# Fitting a nanobody to a helical site on ribonuclease VapC

A binder at this site on ribonuclease VapC from Myxococcota faced two kinds of chemistry at once. The largely helical surface offered leucines and a tryptophan for nonpolar packing, but among them lay arginines, glutamates and a glutamine, which are costly to bury without polar partners. Every structure and binding outcome described here was computed, not measured.

Target sequence: MSYLLDTCVVSEPTKPRPSAAVLAWLRSVDPDALHVSVITIGELERGIERLPDGARRRALRGWLEQLRGEATSRLLPVTDAVATEWGRLMAAAERRGAVLPVMDALIGATAIVHGLTVVTRNTSDIGRTGAAMLDPWHGA

Starting nanobody: QVQLQESGGGLVQAGGSLRLSCAASGNLFLIFYLGWYRQAPGKEREFVAGIAGSDTKYADSVKGRFTISRDNAKNTVYLQMNSLKPEDTAVYYCAAGLSGGDFDYWGQGTQVTVSS

A model of the two together, with the target as the first chain:
């Protein structure tokens, strides 16, 4: 089983009091099965840039650079195939009158193209894409 | 899991220098802080230096003499130890942990012996 980690899962270990369930899940999986989208890197960068200057911002900056270095082979770009699937998902949502946020659709499209399970707390929005999901906050 | 491997320990004369290395491997999503601790014979393990990103901390006893640095591409943390004193003699441990301040993963240690 191979996974695409959503931003909330990737950032959980950086919190002062991370969820024990999420940590247990991360400890249980093969690191080589874990993937991250470039969209998630962008969201993490945005979050860091919004922080005031200080020790926390500097620590997270270094952490993100470490993560990027280690995830290079498992860092998934928005390819032609992903963009095409994204367009299909957006049009399908529009036809049924559903709201599907653009970034969640890109995550879902990435997972569908690569046959990955999205690991996320945001099962509502990701679920609208039809991608397989796992919520590690409520499983162990 | 996370594996930590120290290297670079040895015997050195007082006033000398050593550089310790700690290579991290495994599930690196579980690592936010890296650091060095030491344990002299008959004493409690004590903090030496820590790093998170570019942010560094040092024990008062080593400040100005020791420098911690990190190579993110190699997932390796270094401890440059200058102006070594006999009281720096200890087993030095690399440690890794999450942002909550707890260190969950430890290396096997590397012996540093400073002779007068």
């Amino acid at each position: 089983m191979s996974y695409l980690l959503d931003t909330c899962v990737v950032s959980e270990p950086t919190k002062p009091r991370p969820s024990a369930a999420v940590l247990a899940w991360l400890r249980s999986v093969d690191p080589d099965a874990l993937h991250v989208s470039v969209i998630t890197i962008g969201e993490l960068e945005r979050g860091i840039e919004r922080l005031p200057d200080g020790a926390r911002r500097r620590a997270l900056r270094g952490w993100l650079e470490q993560l990027r270095g280690e995830a290079t082979s498992r860092l998934l770009p928005v390819t032609d195939a992903v963009a095409t699937e994204w367009g299909r998902l957006m049009a399908a949502a529009e036809r049924r009158g559903a709201v599907l946020p653009v970034m969640d659709a890109l995550i879902g499209a990435t997972a569908i193209v690569h046959g990955l399970t999205v690991v996320t707390r945001n099962t509502s929005d990701i679920g609208r894409t039809g991608a397989a999901m796992l919520d590690p906050w409520h499983g162990a | 899991q996370v594996q930590l491997q120290e290297s670079g320990g040895g015997l050195v004369q007082a006033g000398g220098s050593l550089r310790l290395s700690c290579a991290a491997s495994g599930n690196l999503f579980l690592i936010f802080y890296l650091g060095w601790y030491r344990q002299a014979p008959g004493k409690e393990r004590e903090f030496v230096a820590g790093i998170a990103g570019s942010d560094t901390k040092y024990a008062d006893s080593v400040k100005g003499r020791f420098t911690i640095s990190r190579d993110n591409a190699k997932n390796t943390v270094y401890l440059q130890m200058n102006s070594l004193k006999p009281e720096d003699t200890a087993v030095y441990y690399c440690a890794a942990g999450l942002s909550g301040g707890d260190f969950d993963y430890w290396g096997q240690g590397t012996q540093v012996t400073v002779s007068s």

Numbering is sequential along each chain, not by an antibody scheme, and residues belong to the nanobody unless assigned to the target. In the starting model, the first binding loop, CDR1, covered much of the nonpolar surface, CDR2 lay near target R58, and CDR3 reached target L23 and R27. A script chose the replacements, building each mutant on the running best.

## 1. Position 55

The first replacement was D to N at position 55 in CDR2, where the aspartate had rested on target A55 and formed a salt bridge with target R58. Placed in the starting design, it shifted predicted binding favorably and was carried forward. N55 packed against both target residues and hydrogen-bonded to target R58 and the backbone of target A55. An amide can donate as well as accept hydrogen bonds, which probably outweighed the lost charge.

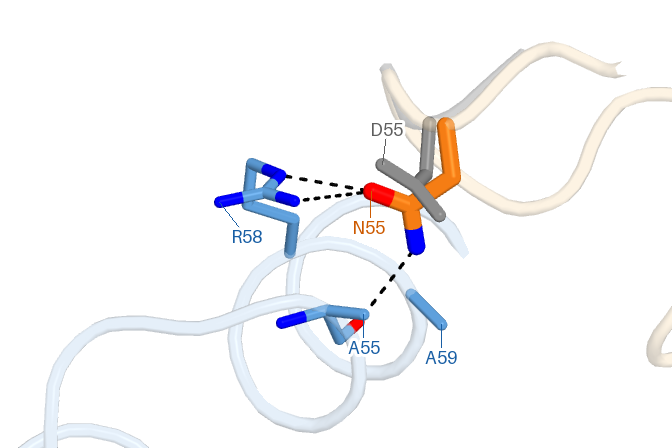
D to N at position 55, with the old side chain gray, the new one orange, and target A55, R58 and A59 blue. These views use one predicted model apiece and draw its polar contacts as dashes; a bond that most other predictions lack is treated as absent in the text.

## 2. Positions 28, 31, 55 and 105

This mutant combined L to G at position 28, I to V at 31, N to Y at 55 and Y to N at 105. The backbones of L28 and I31 had hydrogen-bonded to target Q66, L28 had touched target E70, N55 had held target A55 and R58, and Y105 had grazed target R27. Predicted binding was far worse than that of the running best. G28 and Y55 lacked their predecessors' hydrogen bonds, and either loss could have contributed.

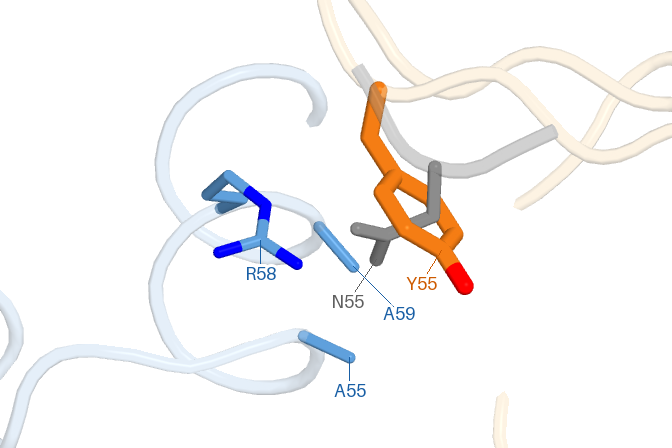
N to Y at position 55, beside target A55, R58 and A59.

## 3. Position 28

L to I at position 28 altered a CDR1 residue that lay against target E70 and bonded through its backbone to target Q66. With it in place, the modelled binder appeared to match the running best, which was retained. I28 kept both interactions and also reached target L67, suggesting that either isomer fitted.

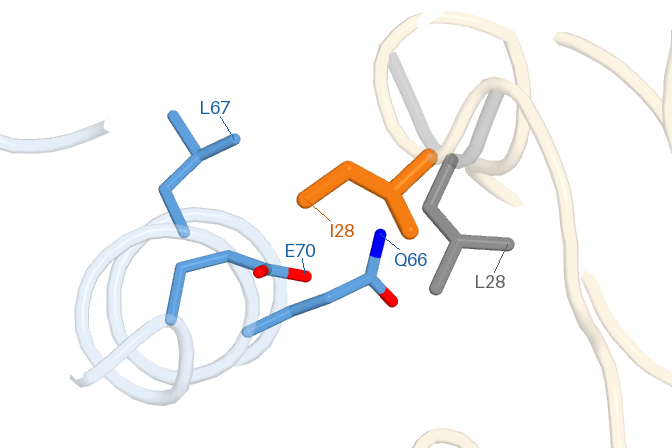
L to I at position 28, beside target Q66, L67 and E70.

## 4. Positions 32 and 100

F to L at position 32 came with G to E at position 100. F32 in CDR1 had covered target T14, A59, L60 and W63, while G100 in CDR3 had brushed target K15 and P16. The pair shifted predicted binding favorably and was carried forward. L32 retained target A59 and W63, and E100 found no stable partner. These contacts did not explain the gain, and neither replacement could be credited alone.

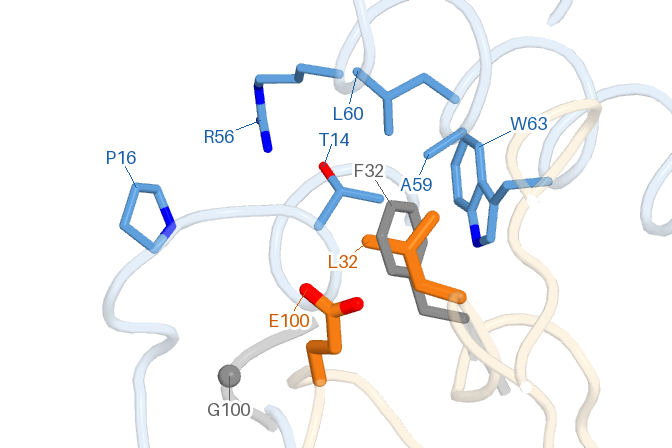
F to L at position 32 and G to E at 100, with target T14, P16, R56, A59, L60 and W63.

## 5. Positions 31 and 54

I to L at position 31 was paired with S to Q at position 54. The I31 backbone had bonded to target Q66, and S54 in CDR2 had only skimmed target R58. Computed binding was far poorer than that of the running best. The nanobody shifted, neither new residue held a steady contact, and L28 lost target Q66 and E70. Either replacement may have unseated CDR1.

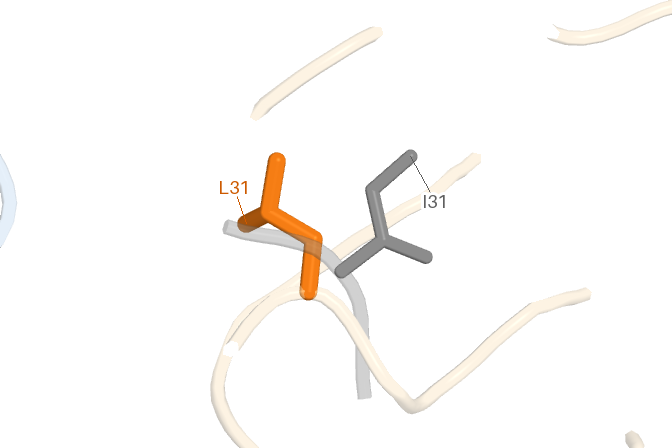
I to L at position 31, with the old binder overlaid on the new pose and no target residue near enough to draw.

## 6. Positions 29 and 54

The replacements were F to L at position 29 and S to Y at position 54. F29 in CDR1 had nestled among target L5, V10, L34, V36 and L67, whereas S54 had hardly reached target R58. With both in place, the binder was predicted to fall far short of the running best. In a shifted pose, L29 met target L34 and A71, and Y54 met target R61, G62 and E65. The move cost L28 its backbone bond to target Q66, a possible source of the decline.

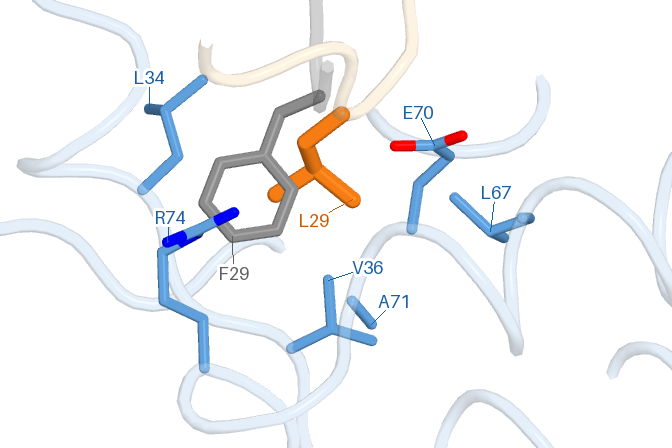
F to L at position 29, with the old binder overlaid on the new pose near target L34, V36, L67 and A71.

## 7. Positions 28, 29, 32 and 54

This mutant carried L to I at position 28, F to L at 29, L to V at 32 and S to R at 54. The old CDR1 residues had touched target E70, L67 and W63, respectively, among others, and S54 had bordered target R58. The set shifted predicted binding very unfavorably. No reliable arrangement of the complex emerged, so contacts could not explain the loss.

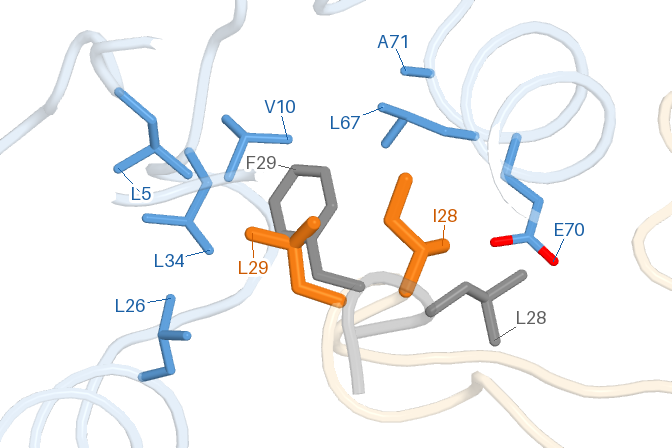
F to L at position 29 and L to I at 28, with target L5, V10, L34, L67 and E70.

## 8. Positions 32 and 52

L to I at position 32 accompanied A to L at position 52 in CDR2. Both old residues had touched target A59, and L32 also target W63. Expected binding was worse than that of the running best. I32 met target P13 and W63, L52 met target A59, G62 and W63, and the pose moved, breaking the bond from N55 to the target A55 backbone. Extra bulk at position 52 may have displaced the loops, but it was not tested alone.

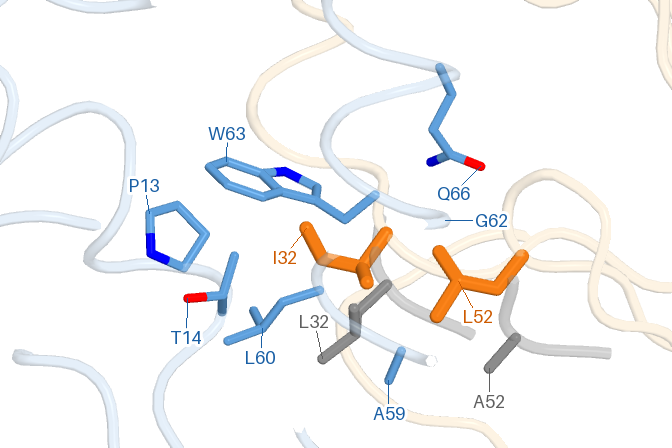
L to I at position 32 and A to L at 52, with target P13, A59, G62, W63 and Q66.

## 9. Position 54

S to Y at position 54 was next made alone, replacing the serine at the fringe of target R58. With it in place, the modelled binder appeared to underperform the running best. Y54 gained contacts with target R58, R61 and E65, but F29 lost its backbone bond to target W63 and A52 left target A59. Accommodating the ring probably cost more elsewhere than it gained locally.

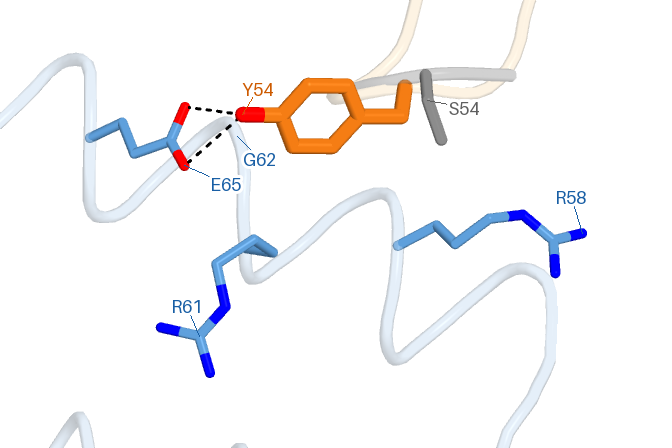
S to Y at position 54, beside target R58, R61, G62 and E65.

## 10. Position 98

L to N at position 98 changed a CDR3 leucine that had leaned on target P13 and L23. Introduced into the running best, it shifted predicted binding unfavorably. N98 hydrogen-bonded to the target P13 backbone, which apparently did not repay the lost nonpolar packing.

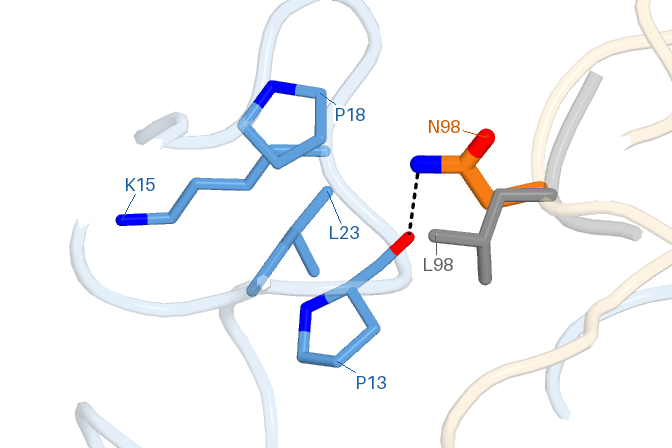
L to N at position 98, beside target P13, K15, P18 and L23.

## 11. Position 55

N to Y at position 55, now alone, replaced the amide bonded to target A55 and R58. Predicted binding was far worse than that of the running best. Y55 merely rested on target A55, which supported the inference that this position depended on well-placed hydrogen bonds.

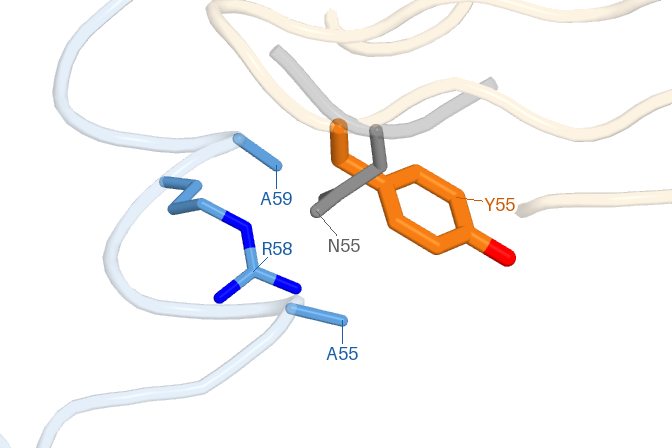
N to Y at position 55, with target A55, R58 and A59.

## 12. Positions 28, 29, 32 and 34

CDR1 received L to I at position 28, F to L at 29, L to I at 32 and L to M at 34. L28 had touched target Q66 and E70, F29 the nonpolar cluster around target L67, and L32 target A59 and W63; the nanobody's L34 had grazed target Q66. This binder was predicted to outbind the running best, and all four replacements were carried forward.

I28 preserved the earlier contacts, I32 added target T14, and M34 had no steady partner. L29 kept only target L67 and its backbone bond to target W63. The loop may have fitted better as a whole, although no single replacement could be credited. Leucine at 29 and isoleucine at 32, both present in earlier losing mutants, were evidently acceptable in this combination.

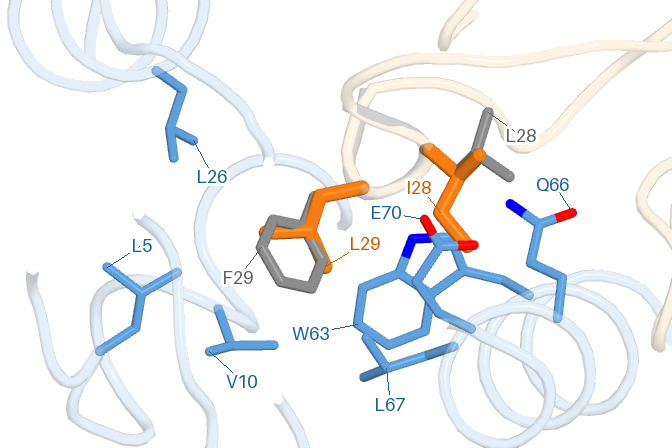
F to L at position 29 and L to I at 28, with target L5, V10, W63, Q66, L67 and E70.

## 13. Positions 33 and 104

Y to L at position 33 was combined with D to V at position 104. Y33 in CDR1 had lightly touched target A59, and D104 in CDR3 had formed a salt bridge with target R27. Together they moved computed binding unfavorably. Neither new residue held a contact, and the lost charge pair was a plausible cause, though not an isolated one.

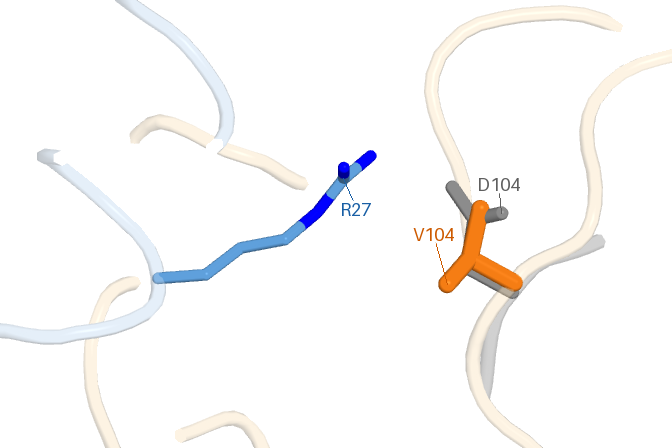
D to V at position 104, beside target R27.

## 14. Positions 31, 54, 55 and 98

This mutant joined I to V at position 31, S to N at 54, N to L at 55 and L to I at 98. I31 had bonded to target Q66, S54 had skirted target R58, N55 had held target A55 and R58, and L98 had covered target P13 and L23. Expected binding fell far below that of the running best. Most contacts persisted, but L55 packed without hydrogen bonding, making the missing amide the likeliest cause.

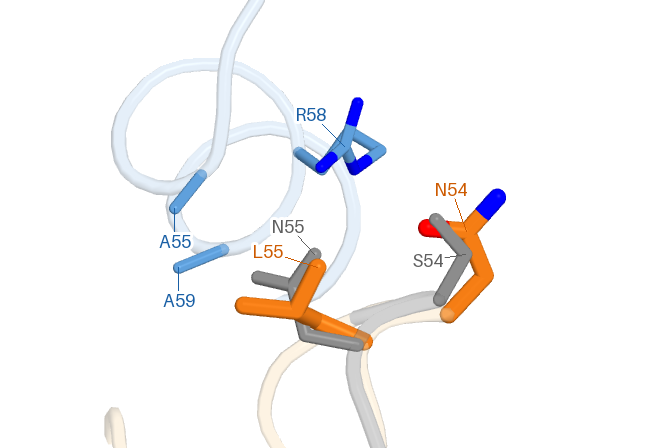
N to L at position 55 and S to N at 54, with target A55, R58 and A59.

## 15. Positions 29 and 33

L to R at position 29 came with Y to G at position 33. L29 had engaged target W63 and L67, and Y33 had just reached target A59. With both in place, the binder was predicted to trail the running best by a wide margin. The complex could not be modelled with confidence. A charge facing nonpolar surface, or a loop loosened by glycine, might have been responsible.

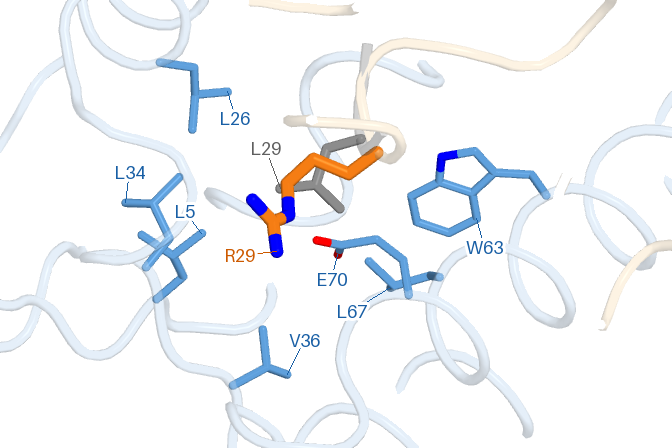
L to R at position 29, with target L5, L26, L34, V36, W63 and L67.

## 16. Position 32

I to V at position 32 shortened a side chain that had spanned target T14, A59 and W63. Placed in the running best, it shifted predicted binding unfavorably. V32 retained only target W63, so valine was probably too short to fill this space.

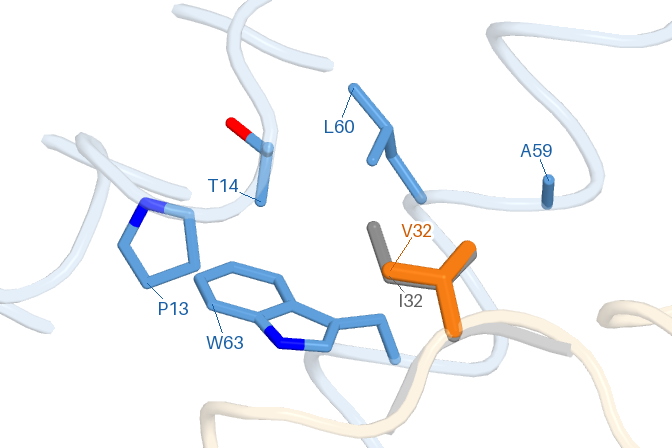
I to V at position 32, beside target T14, A59 and W63.

## 17. Position 28

I to F at position 28 enlarged a residue that had lain against target Q66 and E70. Predicted binding was worse than that of the running best. F28 reached target L34, L67, E70 and R74 but lost the backbone bond to target Q66. Leucine and isoleucine had supported that bond and glycine had not, suggesting that intermediate size best positioned the backbone.

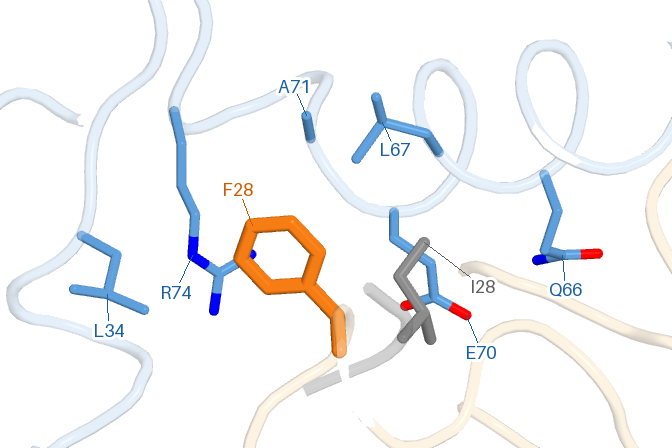
I to F at position 28, beside target L34, Q66, L67, E70 and R74.

## What the predictions favored

The overall best was mutant 12, predicted to bind far better than the start through a confidently modelled interface. It differed from the starting nanobody in carrying I28, L29, I32, M34, N55 and E100.

Final sequence: QVQLQESGGGLVQAGGSLRLSCAASGNILLIIYMGWYRQAPGKEREFVAGIAGSNTKYADSVKGRFTISRDNAKNTVYLQMNSLKPEDTAVYYCAAGLSEGDFDYWGQGTQVTVSS

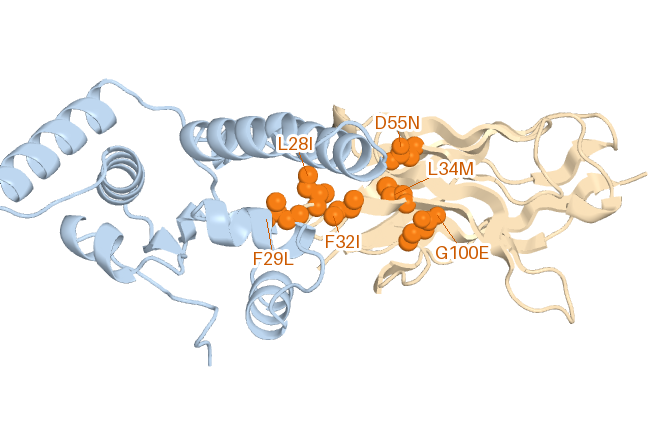
The final complex, with the target pale blue, the binder pale orange, and side chains differing from the start as orange spheres.

The predictions favored an aliphatic CDR1 whose backbone could hydrogen-bond to target W63 and Q66. Position 28 suited leucine or isoleucine, position 29 accepted phenylalanine or, in the final combination, leucine, and position 32 preferred isoleucine to the shorter valine. Around this loop, the clearest preferences were asparagine at 55 for target A55 and R58, and a nonpolar side chain at 98 for target P13 and L23. Aspartate at 104, opposite target R27, was supported less directly, and the contributions of M34 and E100 remained unresolved.

The predictions disfavored aromatic rings at 28, 54 and 55 and a polar amide at 98. Arginine at 29 and leucine at 52 or 55 were also suspect, although they appeared only in combinations. Added contacts were generally a poor exchange when they came at the expense of the backbone hydrogen bonds that seated CDR1.